User: The target is a DUF2442 domain-containing protein from Dyadobacter.

Target sequence: MIDIADDLDRMILDSGLQIRHFGFARDLDLALFILTNKRVITRSLSSFPDLKKAEDYDLDQYRISEMGIHWPELDVDISLRGLLQEEKVLTK

Starting nanobody, numbered sequentially along the chain: EVQLVESGGGVVQPGGSLRLSCVASRIDFEFYFFAWYRQTPGNQRDWLATILPNDTKYYADSVKGRFTVSRDNAKNTVYLQMNSLRPEDTALYYCRDQIKNYWGQGTLVTVSS

Structure prediction before any mutation:
Amino acid sequence: MIDIADDLDRMILDSGLQIRHFGFARDLDLALFILTNKRVITRSLSSFPDLKKAEDYDLDQYRISEMGIHWPELDVDISLRGLLQEEKVLTK
Amino acid sequence: EVQLVESGGGVVQPGGSLRLSCVASRIDFEFYFFAWYRQTPGNQRDWLATILPNDTKYYADSVKGRFTVSRDNAKNTVYLQMNSLRPEDTALYYCRDQIKNYWGQGTLVTVSS
Repeated sequence: MIDIADDLDRMILDSGLQIRHFGFARDLDLALFILTNKRVITRSLSSFPDLKKAEDYDLDQYRISEMGIHWPELDVDISLRGLLQEEKVLTK
Repeated sequence: EVQLVESGGGVVQPGGSLRLSCVASRIDFEFYFFAWYRQTPGNQRDWLATILPNDTKYYADSVKGRFTVSRDNAKNTVYLQMNSLRPEDTALYYCRDQIKNYWGQGTLVTVSS
């Protein structure tokens, strides 16, 4: 038995916070995760090598879940919790 | 499906100004981000400016200081204010949504004496 909820997990569950949209801008090397509360999480597209090297069409083939965003054809999964944890580290 | 309609293009003398509009429909506009591009015959579309949902703005070096992108969520509209226009700004101007990657039809800008 294994799963320990923390404040971040509780916030996500209680608020229903999810990724609403994903977008990218190759000219800017940007990957954008737009959340249901209108918060924008910005990352370098280069920090996801399998997304950066993919064709635009394949980048559009994603599925959003309560846990994150998924590209089955690229075998890429990015967790919402992981994105939020990196935000806290980066802002310190 | 996303629909984008550009307008505001026309003929203007060098040094003049124009404001382009891009009206977006069939989307949750406040969650989308948009870019402006332009194209001359025989060339690829050149990126000009991007505006994020939180109003953060990015510009290509060729237009920085002369062009301003903005958005009005109440009107589902993105703008491109173009100042100090030069003959090399003559092109077909497009807006593009960066979520579903739809393009508008374009609006023609001609800068000539």

Expert: All structures and binding outcomes here are computed predictions, and none comes from an assay.

User: The first trial is F31→K in the binder's CDR1, where F31 rests against target R20, H21, I34, T36 and K38. Should I consider it a predicted gain-of-binding variant?

Expert: No, it is predicted to lose binding heavily, and no reliable pose emerges. Lysine probably suffers from bringing positive charge near target R20 and K38 while giving up a broad nonpolar surface.

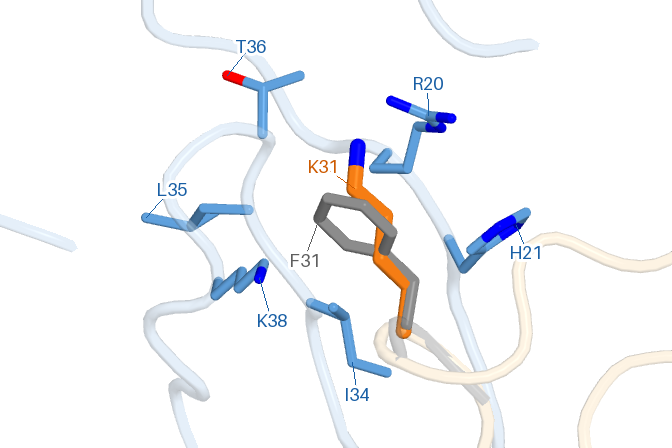
F31→K (old side chain gray, new orange) overlaid on the earlier pose, with target R20, H21, I34 and K38 in blue. Each close-up shows one of several predicted models, with close polar atoms joined by dashes; the discussion ignores those that don't recur across predictions.

User: Does F31→W/I99→P leave predicted binding intact? Binder I99, in CDR3, touches target H21.

Expert: No, predicted binding is badly impaired, with no dependable pose. Tryptophan may be too bulky, or proline may distort the loop, but the trial cannot separate them.

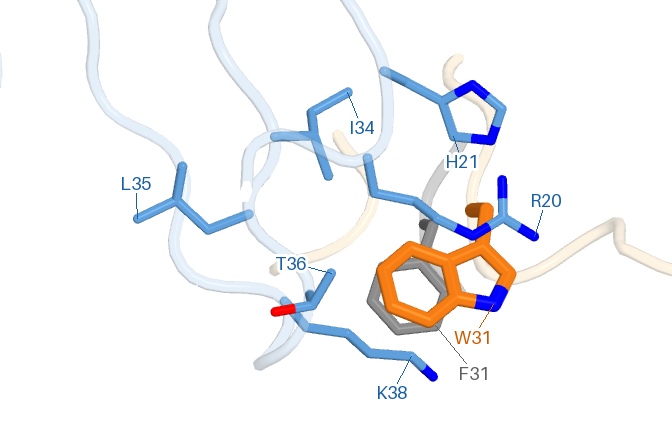
F31→W beside target R20, H21, I34 and K38.

User: Binder Y32, in CDR1, also leans on target H21. Would ordering Y32→T be expected to give me a better binder?

Expert: No, a much worse one is predicted, and its placement is uncertain. Threonine is probably too short to replace the ring against that histidine.

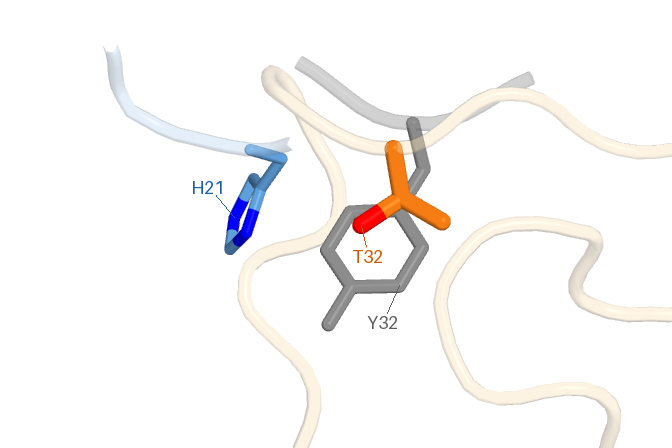
Y32→T beside target H21.

User: In CDR2, binder N54 touches target V40, and Y58 covers target L28 and L30. Is N54→S/Y58→D a predicted gain?

Expert: No, it is a large predicted loss, without a trustworthy pose. Aspartate would put a charge beside two leucines, a plausible cost, though serine may contribute.

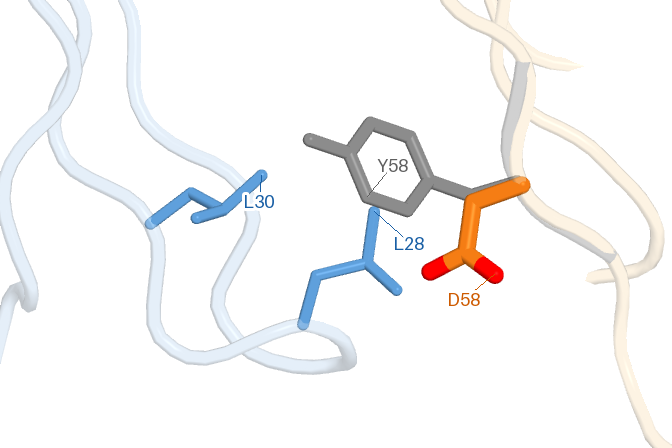
Y58→D overlaid on the earlier pose, beside target L28 and L30.

User: Back at the binder ring facing target R20 through K38, does F31→L leave modelled binding intact?

Expert: Yes, the prediction is essentially untouched. Leucine keeps target R20, H21, I34 and K38 and drops only T36, suggesting that a medium-sized hydrophobe can stand in for the ring. The starting sequence remains the working design.

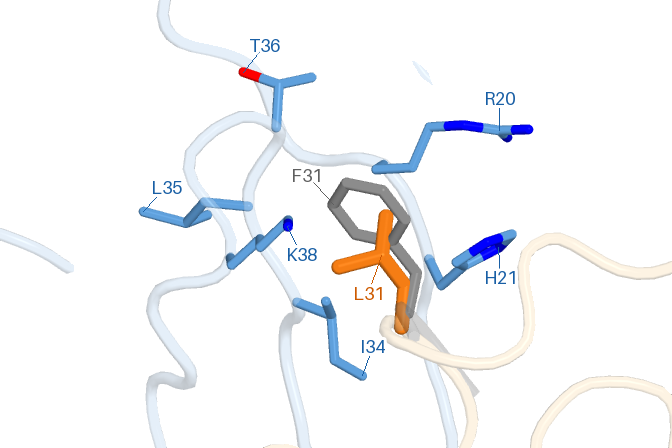
F31→L beside target R20, H21, I34, T36 and K38.

User: Would F31→L/Y58→I, which also replaces the tyrosine over target L28 and L30, be a better predicted binder?

Expert: No, a far worse one in the predictions. I58 reaches only target L28. Binder Q98 gains a backbone hydrogen bond with target F24, but binder D28 loses its hold on H21. Since F31→L alone is neutral, isoleucine is the likely liability, at least in this pairing.

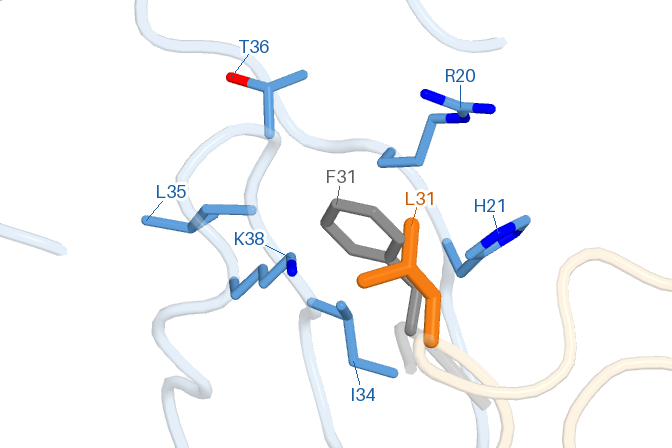
F31→L beside target R20, H21, I34 and K38.

User: Binder D28, in CDR1, forms a salt bridge with target R20 and a hydrogen bond with H21. N101, in CDR3, hydrogen-bonds to target D60. Does D28→K/N101→G count as a predicted gain?

Expert: No, it loses predicted binding. K28 only grazes R20, and G101 has no lasting contact. Binder F31 also leaves target H21, and framework Y37 loses its hydrogen bond to target D27. Charge reversal beside an arginine is a likely cost, though both swaps remove polar contacts.

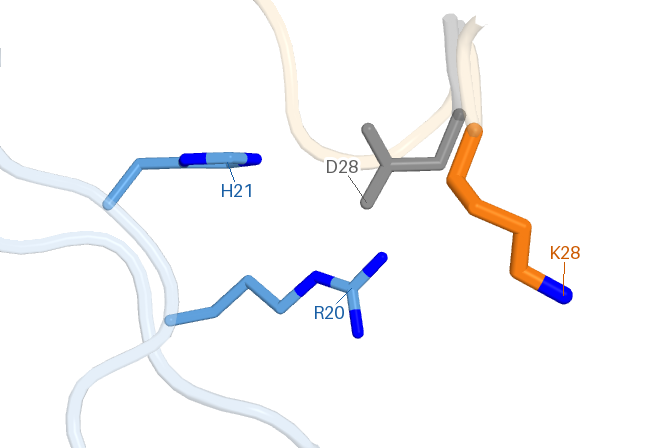
D28→K beside target R20 and H21.

User: Binder F33, in CDR1, lies on target G23, F24, L32 and I34, while K57, in CDR2, has no stable contact. Does F33→L/K57→T leave predicted binding intact?

Expert: Yes, and it improves the prediction, so both swaps enter the working design. L33 sits on target L32, I34 and V40, and T57 stays off the target.

Binder R96 gains a salt bridge with target D27, L52 reaches V40, and P53 reaches K38. Binder F31, W47 and T50 lose contact with H21, D27 and L28, respectively. The smaller leucine may let the nanobody settle differently, but neither swap is tested alone.

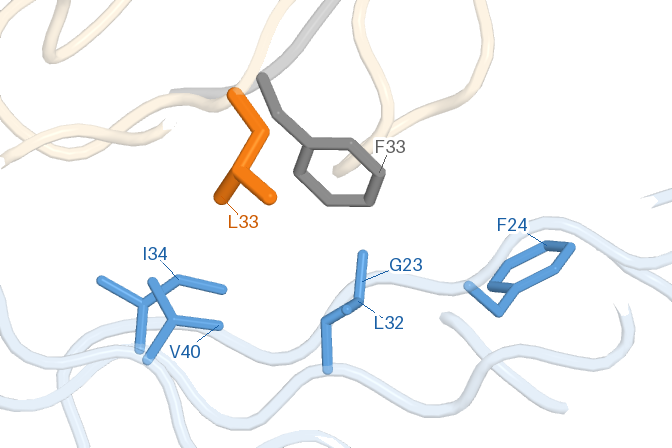
F33→L among target G23, F24, L32, I34 and V40.

User: Binder N101 now touches target F24 and hydrogen-bonds to its backbone. Would L33→E/N101→V, changing it and the new leucine, be expected to bind better?

Expert: No, far worse binding is predicted, with no credible pose. Glutamate would bury a charge against target L32, I34 and V40, and valine's side chain cannot hydrogen-bond. Either could explain it.

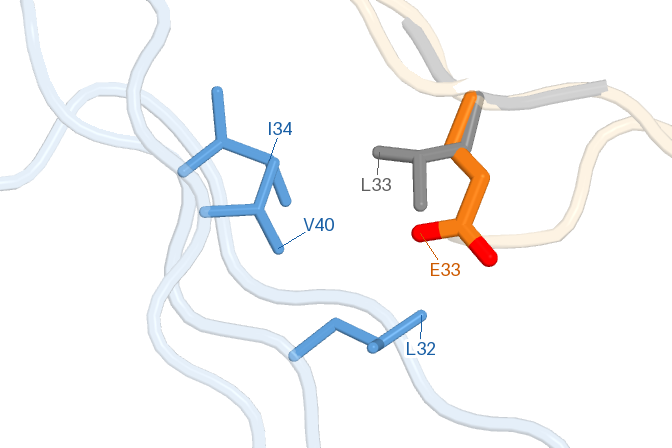
L33→E overlaid on the earlier pose, beside target L32, I34 and V40.

User: Binder I99 now meets target H21, F22 and I34, with N101 still on F24. Is I99→L/N101→H a predicted gain-of-binding variant?

Expert: No, it loses a great deal of predicted binding. L99 keeps H21 and I34, and H101 preserves both F24 contacts. However, binder L33, Y37 and W47 lose their links to target V40, D27 and L28, respectively. The new shapes may shift the wider fit.

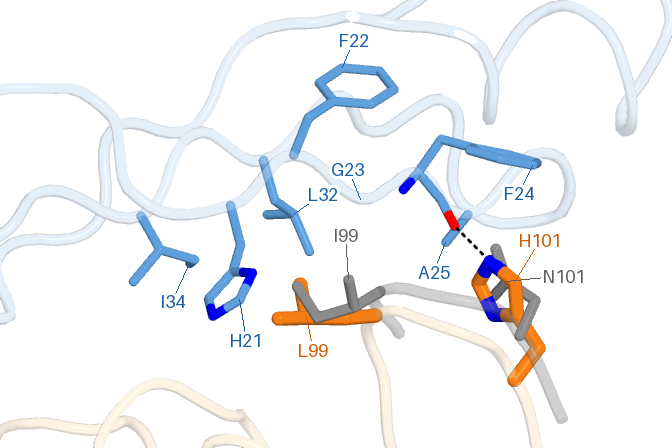
I99→L/N101→H beside target H21, F22, F24 and I34.

User: Binder L52, in CDR2, touches target V40. Does L52→I leave computed binding intact?

Expert: Yes, the prediction is about the same. Isoleucine also meets V40, so either branched hydrophobe seems adequate. The working design keeps L52.

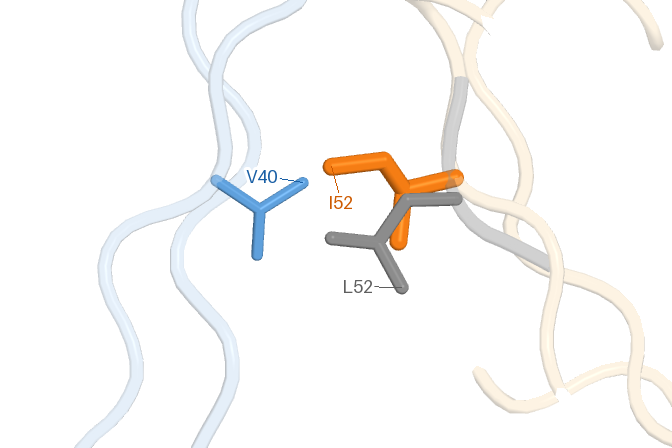
L52→I beside target V40.

User: Binder D28 holds target R20 and H21, and F31 touches R20, I34, T36 and K38. Would D28→S/F31→G be a better predicted binder to order?

Expert: No, it is predicted to be much worse and has no settled pose. Losing both a salt bridge and a large packing surface probably leaves CDR1 with little grip.

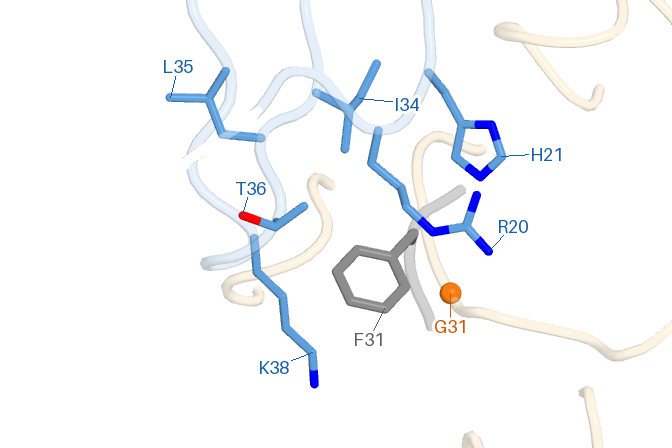
F31→G overlaid on the earlier pose, beside target R20, I34, T36 and K38.

User: Binder Y58 no longer has a steady contact, while I99 touches target H21, F22 and I34. Should Y58→F/I99→V be considered a predicted gain?

Expert: Yes, it gains predicted binding, and both swaps join the working design. F58 makes no steady contact, V99 keeps only H21, and binder F31 loses target I34. These contacts do not explain the improvement, and neither swap can be credited alone.

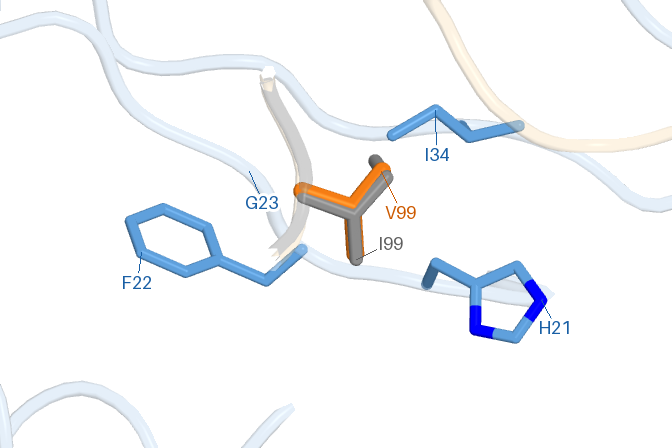
I99→V beside target H21, F22 and I34.

User: Does D28→H/L52→G leave predicted binding intact? These binder residues hold target R20 and H21, and V40, respectively.

Expert: No, it severely impairs predicted binding, leaving no reliable pose. Histidine lacks the negative charge for R20, and glycine has no side chain for V40, so both may matter.

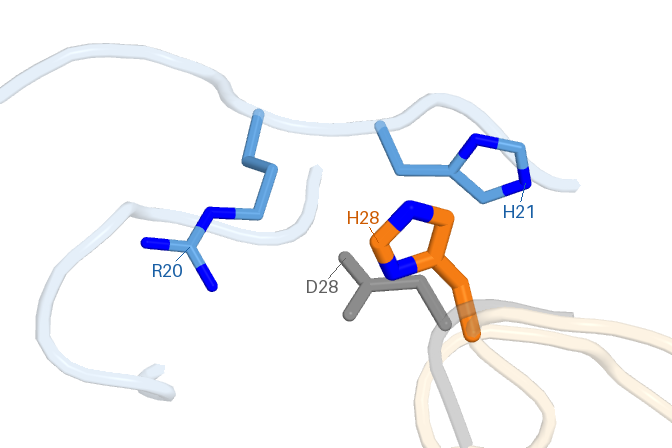
D28→H beside target R20 and H21.

User: Binder Q98, in CDR3, makes a backbone-to-backbone hydrogen bond with target F24. Would ordering Q98→M be expected to give me a better binder?

Expert: Yes, a better binder is predicted, and it becomes the working design. M98 keeps the backbone bond and adds contact with target L32, while binder R96 picks up target A25. A flexible nonpolar side chain probably suits that leucine better than an amide does.

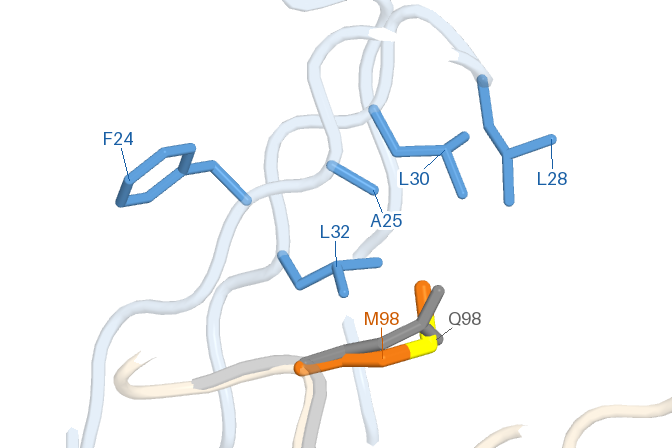
Q98→M near target F24, A25 and L32.

User: Binder L33 sits on target L32, I34 and V40, and N101 on F24. Is L33→F/N101→Q a predicted gain?

Expert: No, predicted binding falls. The restored phenylalanine adds target G23, and Q101 keeps the F24 contacts. Binder K100 gains a salt bridge with target D60, P53 trades K38 for I34, and D28 stops packing against H21. The added contacts do not bring a better result, perhaps because the larger side chains shift the fit.

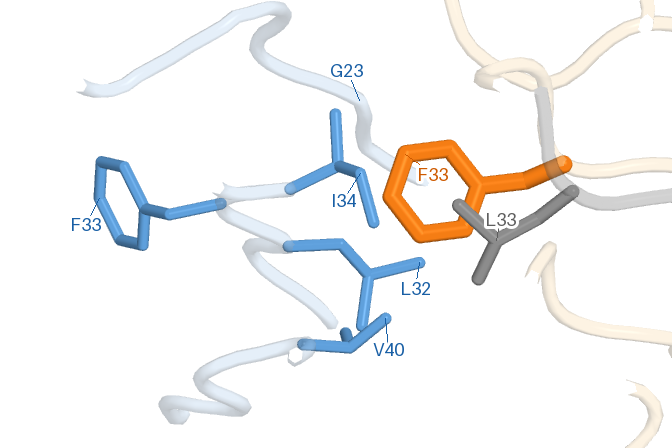
L33→F beside target G23, L32, I34 and V40.

User: Binder F31 now touches target R20, T36 and K38, and N101 bonds to F24's backbone. Does F31→Y/N101→L leave modelled binding intact?

Expert: No, it is greatly impaired in the predictions. Y31 keeps the same partners, while L101 touches F24 without the hydrogen bond. Binder K100 gains the D60 salt bridge, but R96 loses target A25 and M98 loses L32. A weakened CDR3 anchor is plausible, though tyrosine is not cleared.

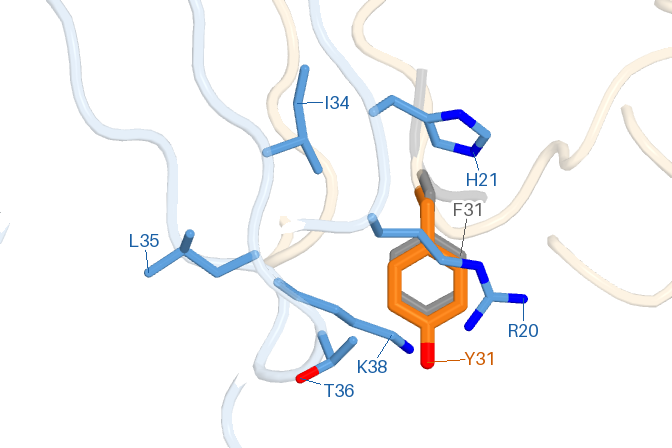
F31→Y beside target R20, T36 and K38.

User: Which design comes out best overall?

Expert: The one carrying F33→L/K57→T/Y58→F/Q98→M/I99→V is predicted to bind far better than the start, with a confidently modelled interface.

Its sequence: EVQLVESGGGVVQPGGSLRLSCVASRIDFEFYLFAWYRQTPGNQRDWLATILPNDTTFYADSVKGRFTVSRDNAKNTVYLQMNSLRPEDTALYYCRDMVKNYWGQGTLVTVSS

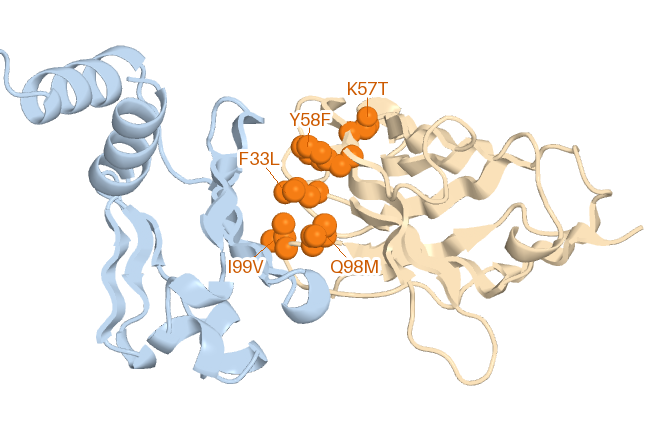
The final complex, with the target pale blue, the binder pale orange and side chains changed from the start as orange spheres.

User: What does this target want from a binder?

Expert: The predictions favor nonpolar packing on the target's strands, flanked by polar anchors. Binder L33 and M98 cover target L32, with L33 also reaching I34 and V40. Leucine or isoleucine suits binder position 52 against V40. Position 31 favors phenylalanine near target R20, T36 and K38, with leucine tolerated in the starting design. Binder Y32 and V99 rest on target H21.

For the anchors, the favored design pairs binder D28 with target R20 and H21, E30 with K38, and R96 and Y37 with D27. Binder M98 and N101 bond to target F24's backbone.

The predictions argue against lysine at binder position 31 and threonine at 32. More tentatively, since these swaps come in pairs, they discourage acids facing the hydrophobic patches, glycine at packing positions, and replacing binder D28 or N101.